An exposed strand edge beside a patch of aromatic side chains poses a double chemical problem for a binder. The strand's backbone needs hydrogen-bond partners in the right register, while the rings, with charged residues close by, need a surface that suits them in both shape and polarity. The site considered here presented this problem on an acyl-CoA thioester hydrolase of the YbgC/YbaW family from Rhodobacterales.

The target sequence was: MSAPVCAFTRESKVLFKHCDPAELVFFPRFFEMMNDLVEEFFDAIGYPFEEFHHQGAIPTVQIEAGFPKPSRHGDRLCFSLWVERIGGTSATLRILTQSGGETRMTYRATIVLVGEDGRPKAWPDALRQAMMPYMESEDA

The starting design, a 78-residue minibinder, was: GRNFNRNDAPMNIIITRKGGAWLIEVDVIVRSKRDGRVVEVELEVRIPVEGDYSAESLVDALEEAFEALEREVERQRQ

Folding the sequences together gives this model.
């Protein structure tokens, strides 16, 4: 029996501030939630973003997102994050957002580690290793 | 016409960082009324928005893209 895929998970509730007048989530608020989740992920693996301000940043350079069903004020969301790929200076993260087992958002982002000069730099070995437990497996 | 409810339709978004801008591509299915019946129309809208690569600039760009999408949806209903 192979080990289960390790996901980084968080839960959140859709609040009034996330919604338009029809009480549906205004979709840029989901991207704020995704940005927050990515920051929380790096914090949890030992690399909080506030410690990167002298080293550069981890900007997002591409996102593919889908919204198959709407989310409403009061919905309870479960976020699951995996690392899809780790390249030399980049990584691809996948986040699934669900409520009651129903998919509300799919999200795939390419992030790049950049130095103070704004140029891509290689992941430190320790950081690469810290991400590896969260890599998706072909056999779950 | 009927107002598009911007969060109740299936939607796909691709965001790419290109030069000094975000390129936001939205693919959404819009329900519209034509000749007394409701039809589904697929829209594809591409919105370039200038800004740095910060997370705040990305969200600002998405808000601007939503405004552009609303204008295109209204155009389709006319």
């Amino acid at each position: 029996m192979s080990a289960p895929v390790c996901a980084f998970t968080r839960e959140s509730k859709v609040l009034f501030k996330h919604c338009d007048p029809a009480e549906l989530v205004f979709f840029p608020r989901f991207f704020e939630m995704m940005n927050d989740l990515v920051e929380e992920f790096f914090d949890a693996i030992g690399y909080p973003f506030e410690e990167f301000h002298h080293q550069g940043a981890i900007p997002t350079v591409q996102i593919e997102a889908g919204f198959p069903k709407p989310s409403r004020h009061g919905d309870r969301l479960c976020f699951s994050l995996w690392v899809e790929r780790i390249g030399g200076t980049s990584a691809t993260l996948r986040i699934l957002t669900q409520s009651g087992g129903e998919t509300r958002m799919t999200y795939r982002a390419t992030i790049v580690l950049v130095g103070e000069d704004g140029r891509p730099k290689a992941w430190p070995d320790a950081l690469r290793q810290a991400m590896m437990p969260y890599m998706e497996s072909e056999d779950a | 016409g009927r107002n598009f409810n911007r969060n109740d339709a299936p939607m796909n978004i691709i965001i790419t960082r290109k030069g000094g801008a975000w390129l936001i591509e939205v693919d959404v299915i819009v329900r519209s009324k034509r000749d007394g019946r409701v039809v589904e129309v697929e829209l594809e809208v591409r919105i370039p928005v200038e800004g740095d690569y910060s997370a705040e600039s990305l969200v600002d760009a998405l808000e601007e893209a939503f405004e552009a999408l609303e204008r295109e949806v209204e155009r389709q209903r006319q």

All structures and binding changes were computed predictions, and none was checked by experiment.

In the starting model, the binder's first strand paired with the target's edge, forming backbone hydrogen bonds from Met11, Ile13, Ile15 and Arg17 to target Phe67, Ala65, Ile63 and Val61, respectively. The binder's helix lay across target Phe26, Phe27, Pro28 and Phe31 and reached the charged Arg29 and Glu32. Each candidate was made from, and compared with, the best design so far, called the parent.

The first candidate carried Ala9→Val/Ile15→Arg. Ala9, in a binder loop, had only grazed target Phe67, whereas Ile15 had rested against target Phe31 and Ile63. By the model, this candidate was far less likely to bind. No reliable bound arrangement emerged, so there were no new contacts to inspect. A plausible cause was the cost of stripping water from a long, charged side chain in a nonpolar site, although the two edits were not separated.

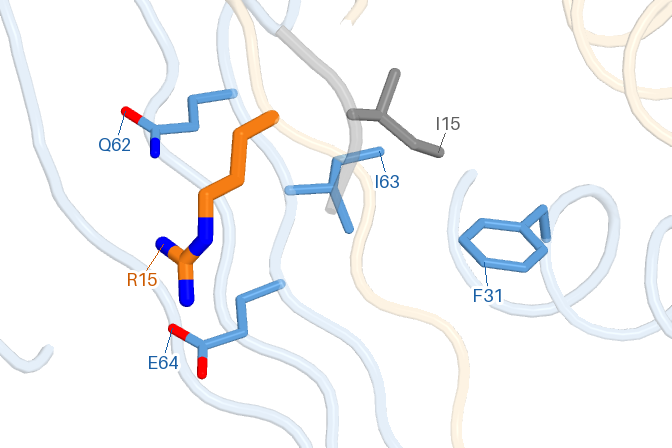
Ile15→Arg is laid onto the parent's pose near target Phe31, Gln62, Ile63 and Glu64, with the old side chain gray, the new one orange and target residues blue. Here and below, any dashes link polar atoms that lie close in one sampled model; the description keeps to bonds found in a majority of the models.

In Asn5→Ser/Ile15→Val, the same isoleucine was shortened, along with a loop asparagine that had brushed target Leu24. The pair was predicted to be harmless but offered no gain, and the parent was kept. Ser5 lay at the fringe of target Asp20 and Pro70. Val15 lost target Phe31 but retained its packing and backbone hydrogen bond with Ile63, suggesting that a smaller β-branched residue, well suited to a strand, was sufficient.

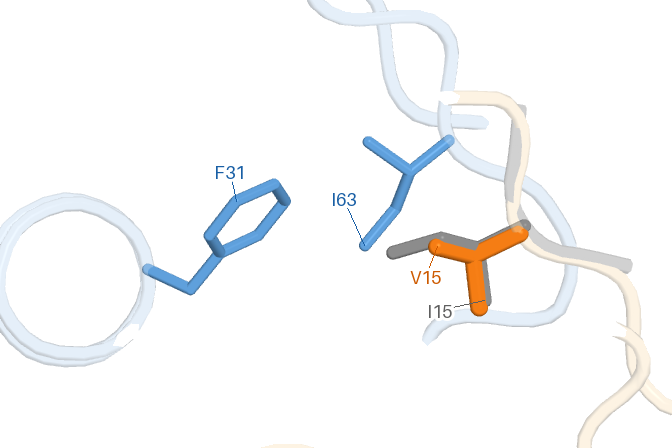
Ile15→Val is shown beside target Phe31 and Ile63.

Asn5→Trp/Ile15→Met again replaced the asparagine near target Leu24 and the isoleucine against target Phe31 and Ile63. The calculation disfavored it. Trp5 found no lasting partner, and Met15 held target Ile63 but not Phe31, while binder Leu58 gained contact with Ile63. Valine had lost Phe31 without penalty, so methionine's longer, more flexible chain was a likelier explanation, unless the tryptophan was responsible.

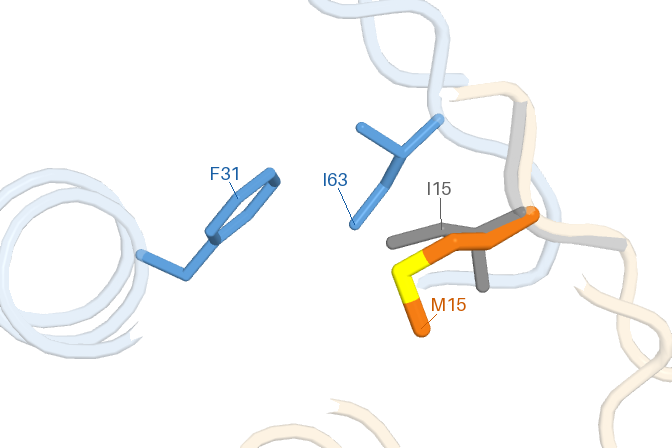
Ile15→Met appears with target Phe31 and Ile63.

The single edit Phe66→Asp exchanged a helix ring that had lain against target Phe26 and Phe27 for a short carboxylate. It was expected to enhance affinity, and this candidate became the parent. Asp66 still touched both rings, so the contacts did not explain the gain. Perhaps the position was partly exposed to water and accommodated a small polar group more easily than a bulky hydrophobic one.

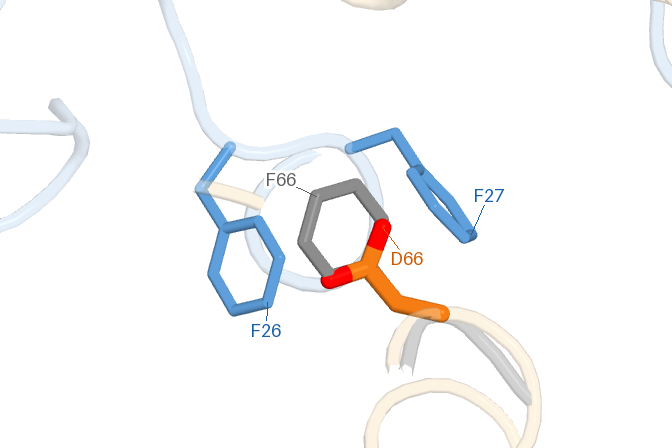
Phe66→Asp is shown against target Phe26 and Phe27.

Val59→Lys placed a positive charge on the binder helix, where valine had leaned on target Glu32. The modelled interface deteriorated. Lys59 touched Glu32 without forming a salt bridge, and although binder Asn5 gained contact with target Leu24, binder Leu62 lost target Phe27. The longer side chain may have disturbed the seating of the helix. Placing opposite charges near each other does not ensure that they pair.

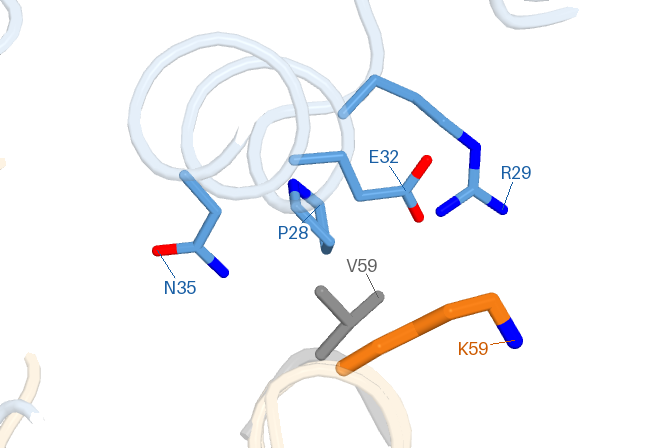
Val59→Lys is drawn among target Pro28, Arg29, Glu32 and Asn35.

Two helix positions changed in Leu58→Ser/Asp66→Ile. Leu58 had made only glancing contact with target Asn35 and Ile63, and Asp66 had met target Phe26 and Phe27. The calculation strongly disfavored the combination. Ser58 merely brushed Asn35, while Ile66 kept both rings and added target Pro28; binder Arg6 and Ile14 also gained target Leu24 and Glu64, respectively. Added contact was evidently not enough. Serine may have weakened the helix or its packing within the binder, or a hydrophobic residue may again have suited position 66 poorly.

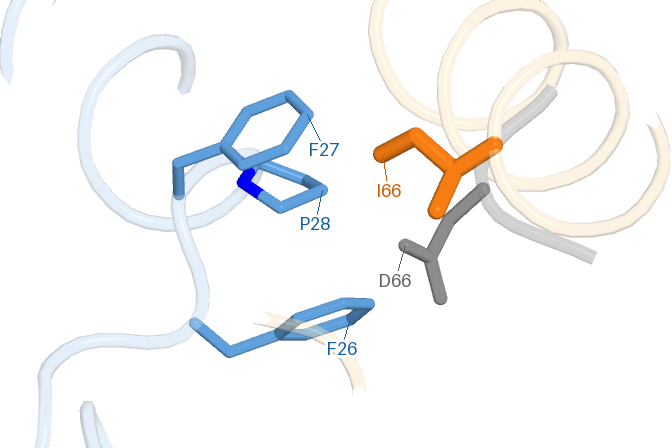
Asp66→Ile is shown with target Phe26, Phe27 and Pro28.

Arg17→Ala/Asp35→Thr removed two charges from the binder. Arg17 had touched target Val61 and shared a backbone hydrogen bond with it, whereas the loop residue Asp35 had no persistent target contact. The candidate was more likely to bind, by the model, and both edits passed into the new parent. Ala17 preserved both interactions with Val61, and binder Tyr53 parted from target Pro59. Strand pairing apparently did not need the long arginine side chain, but the gain could not be assigned to either edit.

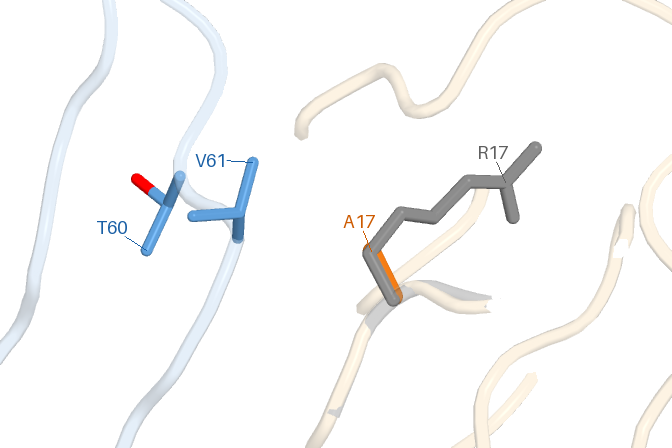
Arg17→Ala appears beside target Thr60 and Val61.

Arg2→Lys/Glu63→Lys combined a conservative change in a loop residue clear of the target with a charge reversal on the helix. Glu63 had contacted target Phe26 and Pro28 and formed a salt bridge with Arg29, while lying near the like charge of Glu32. Predicted binding was essentially unchanged, and the parent stood. Lys2 remained free, and Lys63 kept the packing but now faced the positive Arg29. Relief of repulsion from Glu32 may have offset the lost bridge, as may new contacts from binder Asn5 to target Asp20 and from Asn7 to target Val25 and Phe27.

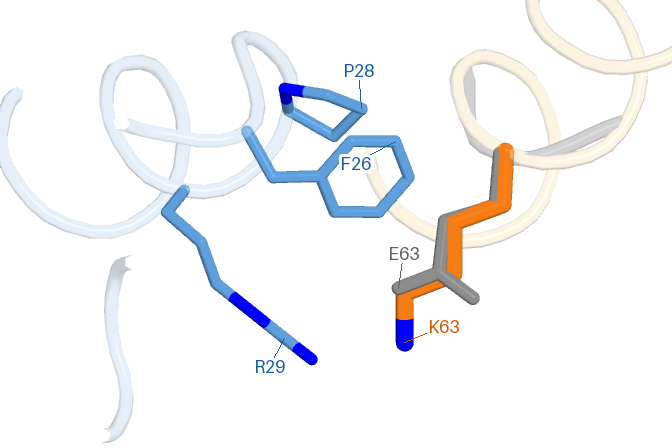
Glu63→Lys is shown near target Phe26, Pro28 and Arg29.

The candidate Asn7→Tyr/Ile13→Val enlarged a loop residue that had skimmed target Leu24 and Pro70 and trimmed a strand residue nestled among target Phe27, Phe31 and Phe67. The calculation showed no clear preference. Val13 retained Phe31 and its backbone bond to target Ala65 but lost the other rings, while Tyr7 reached Phe27. One edit may have compensated for the other, and neither was kept.

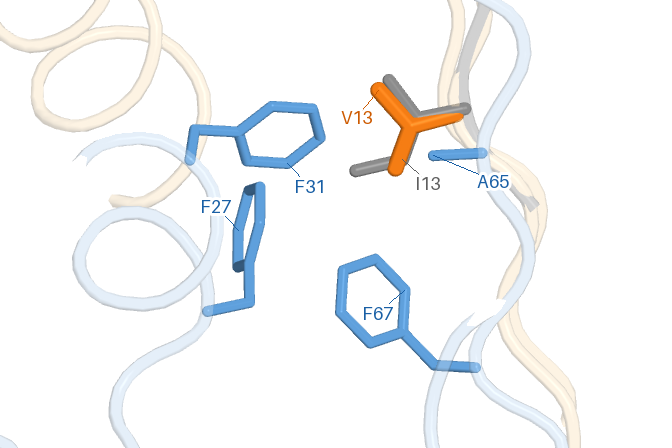
Ile13→Val is drawn with target Phe27, Phe31, Ala65 and Phe67.

Asn5→Val altered a loop residue that, in this parent, had no stable contact with the target. The edit was predicted to be harmless, without being helpful. Valine found no partner either, which probably explained why the change in polarity mattered so little.

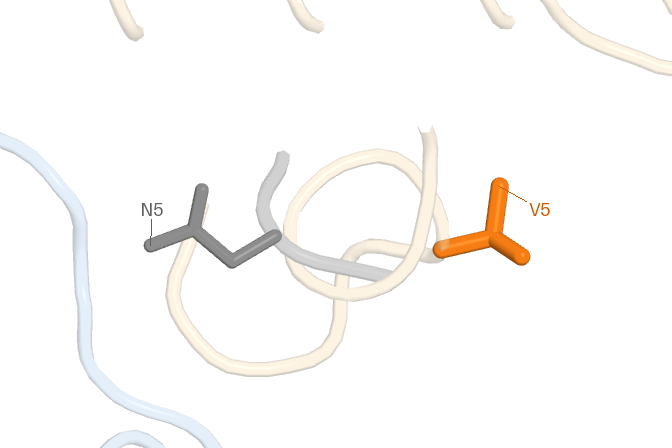
Asn5→Val is shown with the parent laid onto the new pose and no target residue near enough to draw.

The same edit recurred in Asn5→Val/Leu62→Tyr, now joined by a change to the helix leucine that had fitted against target Phe27, Pro28 and Phe31. This pair was expected to reduce affinity greatly. Val5 just reached target Leu24, and Tyr62 kept Pro28 and Phe31 but lost Phe27. Because Asn5→Val alone had been neutral in the same parent, the tyrosine was implicated. Its rigid, hydroxyl-bearing ring probably fitted poorly into a space that suited leucine.

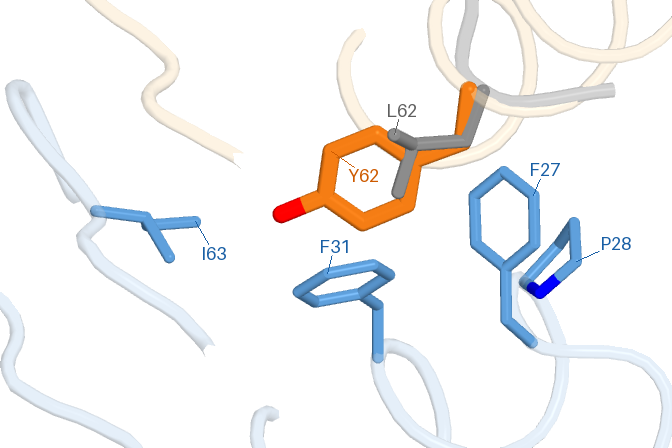
Leu62→Tyr appears among target Phe27, Pro28, Phe31 and Ile63.

Asn3→His/Thr16→His introduced imidazole rings at a loop position that had grazed target Asp20 and at a strand position that had hydrogen-bonded to target Gln62. The modelled interface neither improved nor deteriorated appreciably. His3 made no lasting contact, and His16 lay against Gln62 without the hydrogen bond. That bond may have been worth little, as is common where water competes for polar groups.

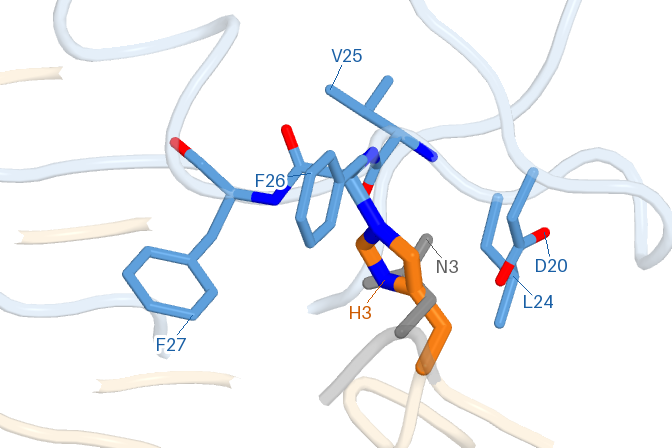
Asn3→His is shown with target Asp20, Leu24, Val25, Phe26 and Phe27.

In Ile14→Arg/Leu58→Val, both original residues were peripheral: Ile14 on the strand had lightly touched target Gln62, Ile63 and Glu64, and Leu58 on the helix had brushed Ile63. By the model, the candidate was about as likely to bind as the parent. The replacements stayed equally peripheral, probably explaining the tolerance, and Arg14 formed no salt bridge with Glu64. Elsewhere the binder loop gained contacts with target Asp20, Leu24 and Val25, while binder Glu63 lost target Phe26.

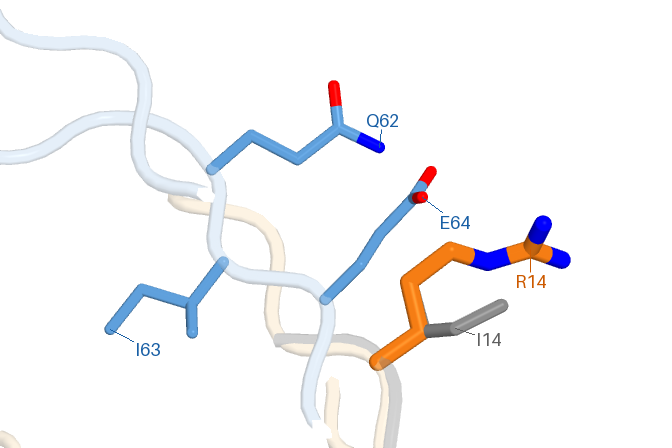
Ile14→Arg is drawn alongside target Gln62, Ile63 and Glu64.

Arg6→Leu/Ile15→Trp changed a loop arginine, which no longer held its initial salt bridge to target Asp20, and the strand isoleucine against target Phe31 and Ile63. The combination was predicted to be very harmful. Leu6 stayed clear of the target, and Trp15 kept its packing and backbone bond with Ile63 but lost Phe31. New loop contacts with target Asp20, Val25 and Phe26 did not compensate. Although no candidate isolated it, an oversized indole was a likely cause, consistent with the results for arginine and methionine.

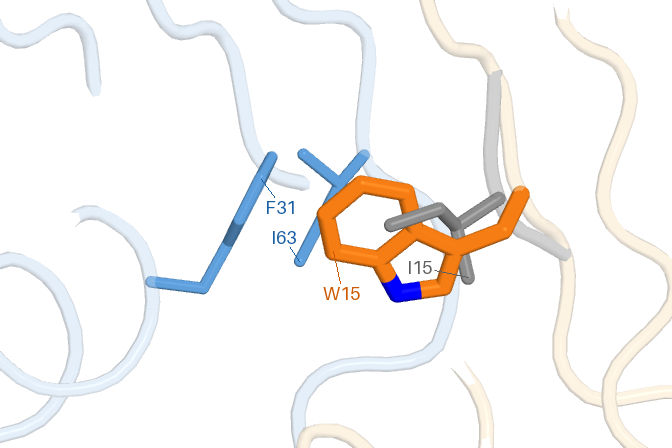
Ile15→Trp is shown next to target Phe31 and Ile63.

Ile15→Val was then examined alone, removing a single carbon from the side chain that met target Phe31 and Ile63. Little change in affinity was expected, and the parent kept its isoleucine. Val15 again held Ile63 and gave up Phe31, while binder Leu58 closed against Ile63. This supported the inference that a compact, β-branched shape mattered more here than reaching Phe31.

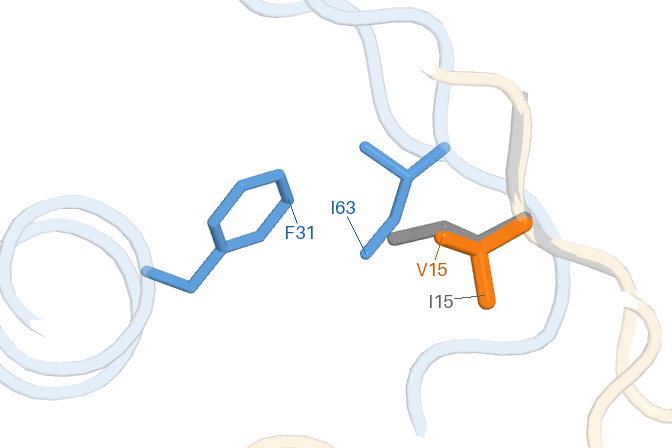
The lone Ile15→Val edit appears with target Phe31 and Ile63.

Arg2→Lys/Leu62→Val paired a change at the free loop arginine with a shortening of the leucine on target Phe27, Pro28 and Phe31. The calculation rated it about level with the parent. Lys2 had no partner, and Val62 retained all of leucine's, suggesting that a smaller aliphatic group could serve. The binder loop gained contacts with target Asp20, Val25 and Phe27, and binder Glu63 lost target Phe26.

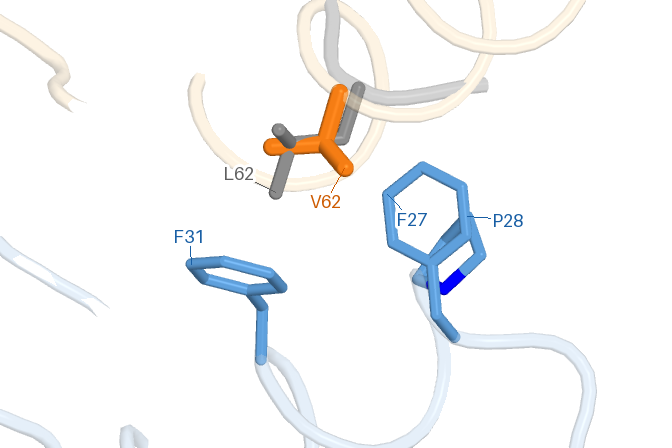
Leu62→Val is shown against target Phe27, Pro28 and Phe31.

Arg6→Ile/Val26→Phe changed one residue in the binder's loop and another on its second strand, neither of which had been in steady contact with the target. The modelled interface improved, and this candidate became the parent. Ile6 remained unengaged, but the binder's new Phe26 reached target Phe27. In addition, binder Asn5 hydrogen-bonded to target Asp20 and touched Leu24, and binder Asn7 met target Val25. The added aromatic packing was a plausible source of the gain, since similar loop contacts had appeared without benefit, but a contribution from Ile6 could not be excluded.

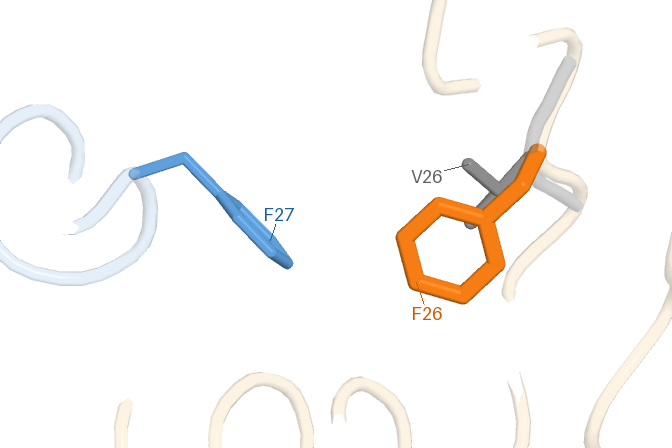
The binder's Val26→Phe edit is shown with target Phe27.

Leu62→Met put an unbranched side chain where leucine had contacted target Phe27, Pro28 and Phe31. It was predicted to be harmless, and with no advantage it was not retained. Met62 kept the same partners, while binder Ile6 reached target Phe27 and the backbone of binder Ala55 hydrogen-bonded to target Asn35. Methionine could presumably conform to this nonpolar surface in a way that tyrosine could not.

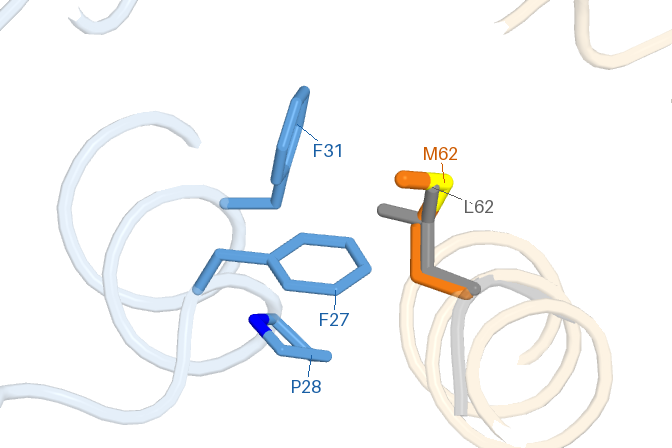
Leu62→Met is drawn beside target Phe27, Pro28 and Phe31.

Ala55→Leu/Glu63→Arg altered the helix at an alanine resting on target Asn35 and at the glutamate that bridged to target Arg29 and touched Phe26 and Pro28. Expected affinity stayed about the same. Leu55 added target Glu32 to its contacts, whereas Arg63 kept target Phe26, lost Pro28 and sat near the like charge of Arg29. Binder Asn5, Thr16 and Asp66 lost interactions with target Leu24, Gln62 and Phe26, respectively. Gains and losses may have balanced, and the salt bridge again appeared dispensable.

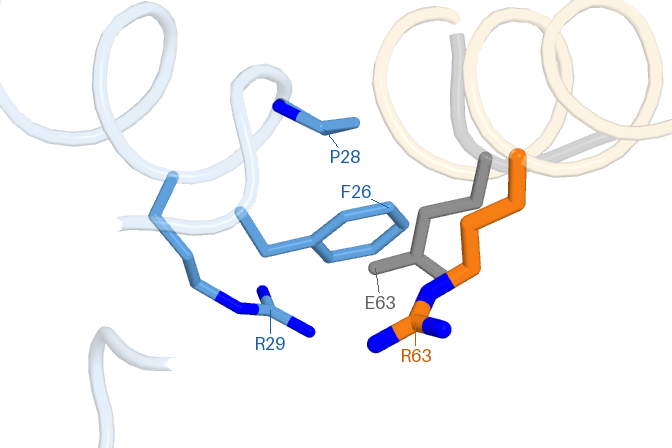
Glu63→Arg is shown with target Phe26, Pro28 and Arg29.

The best design of the series therefore carried Arg6→Ile/Arg17→Ala/Val26→Phe/Asp35→Thr/Phe66→Asp. By the model it was far more likely to bind than the starting design, and its interface was predicted with confidence.

Its sequence was: GRNFNINDAPMNIIITAKGGAWLIEFDVIVRSKRTGRVVEVELEVRIPVEGDYSAESLVDALEEADEALEREVERQRQ

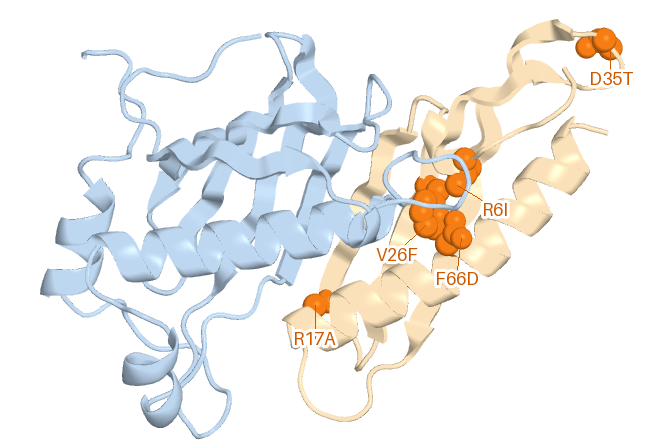
The whole final complex is shown with the target pale blue, the binder pale orange and the side chains that differ from the start as orange spheres.

Taken together, the predictions favored a binder whose positions 11, 13, 15 and 17 paired through the backbone with the target's edge from Phe67 to Val61. Binder Met11 and Ile13 supplied nonpolar surface for the target's rings, although Met11 was never varied. Position 15 did best with a compact, β-branched isoleucine or valine, and alanine sufficed at 17. On the binder helix, position 62 suited leucine, valine or methionine against target Phe27, Pro28 and Phe31; valine was preferred to lysine at 59, and aspartate to phenylalanine at 66. Phenylalanine at binder position 26, favored together with Ile6, extended the packing on target Phe27.

The calculations argued against tyrosine at binder position 62 and, with the caution owed to paired edits, against arginine, methionine or tryptophan at 15 and the combination of Ser58 with Ile66. They were largely indifferent to charge reversal at binder position 63 and to several changes in the N-terminal loop. What they favored was a paired strand, with side chains sized to fit the neighboring aromatic patch, more than simply additional contacts or charges.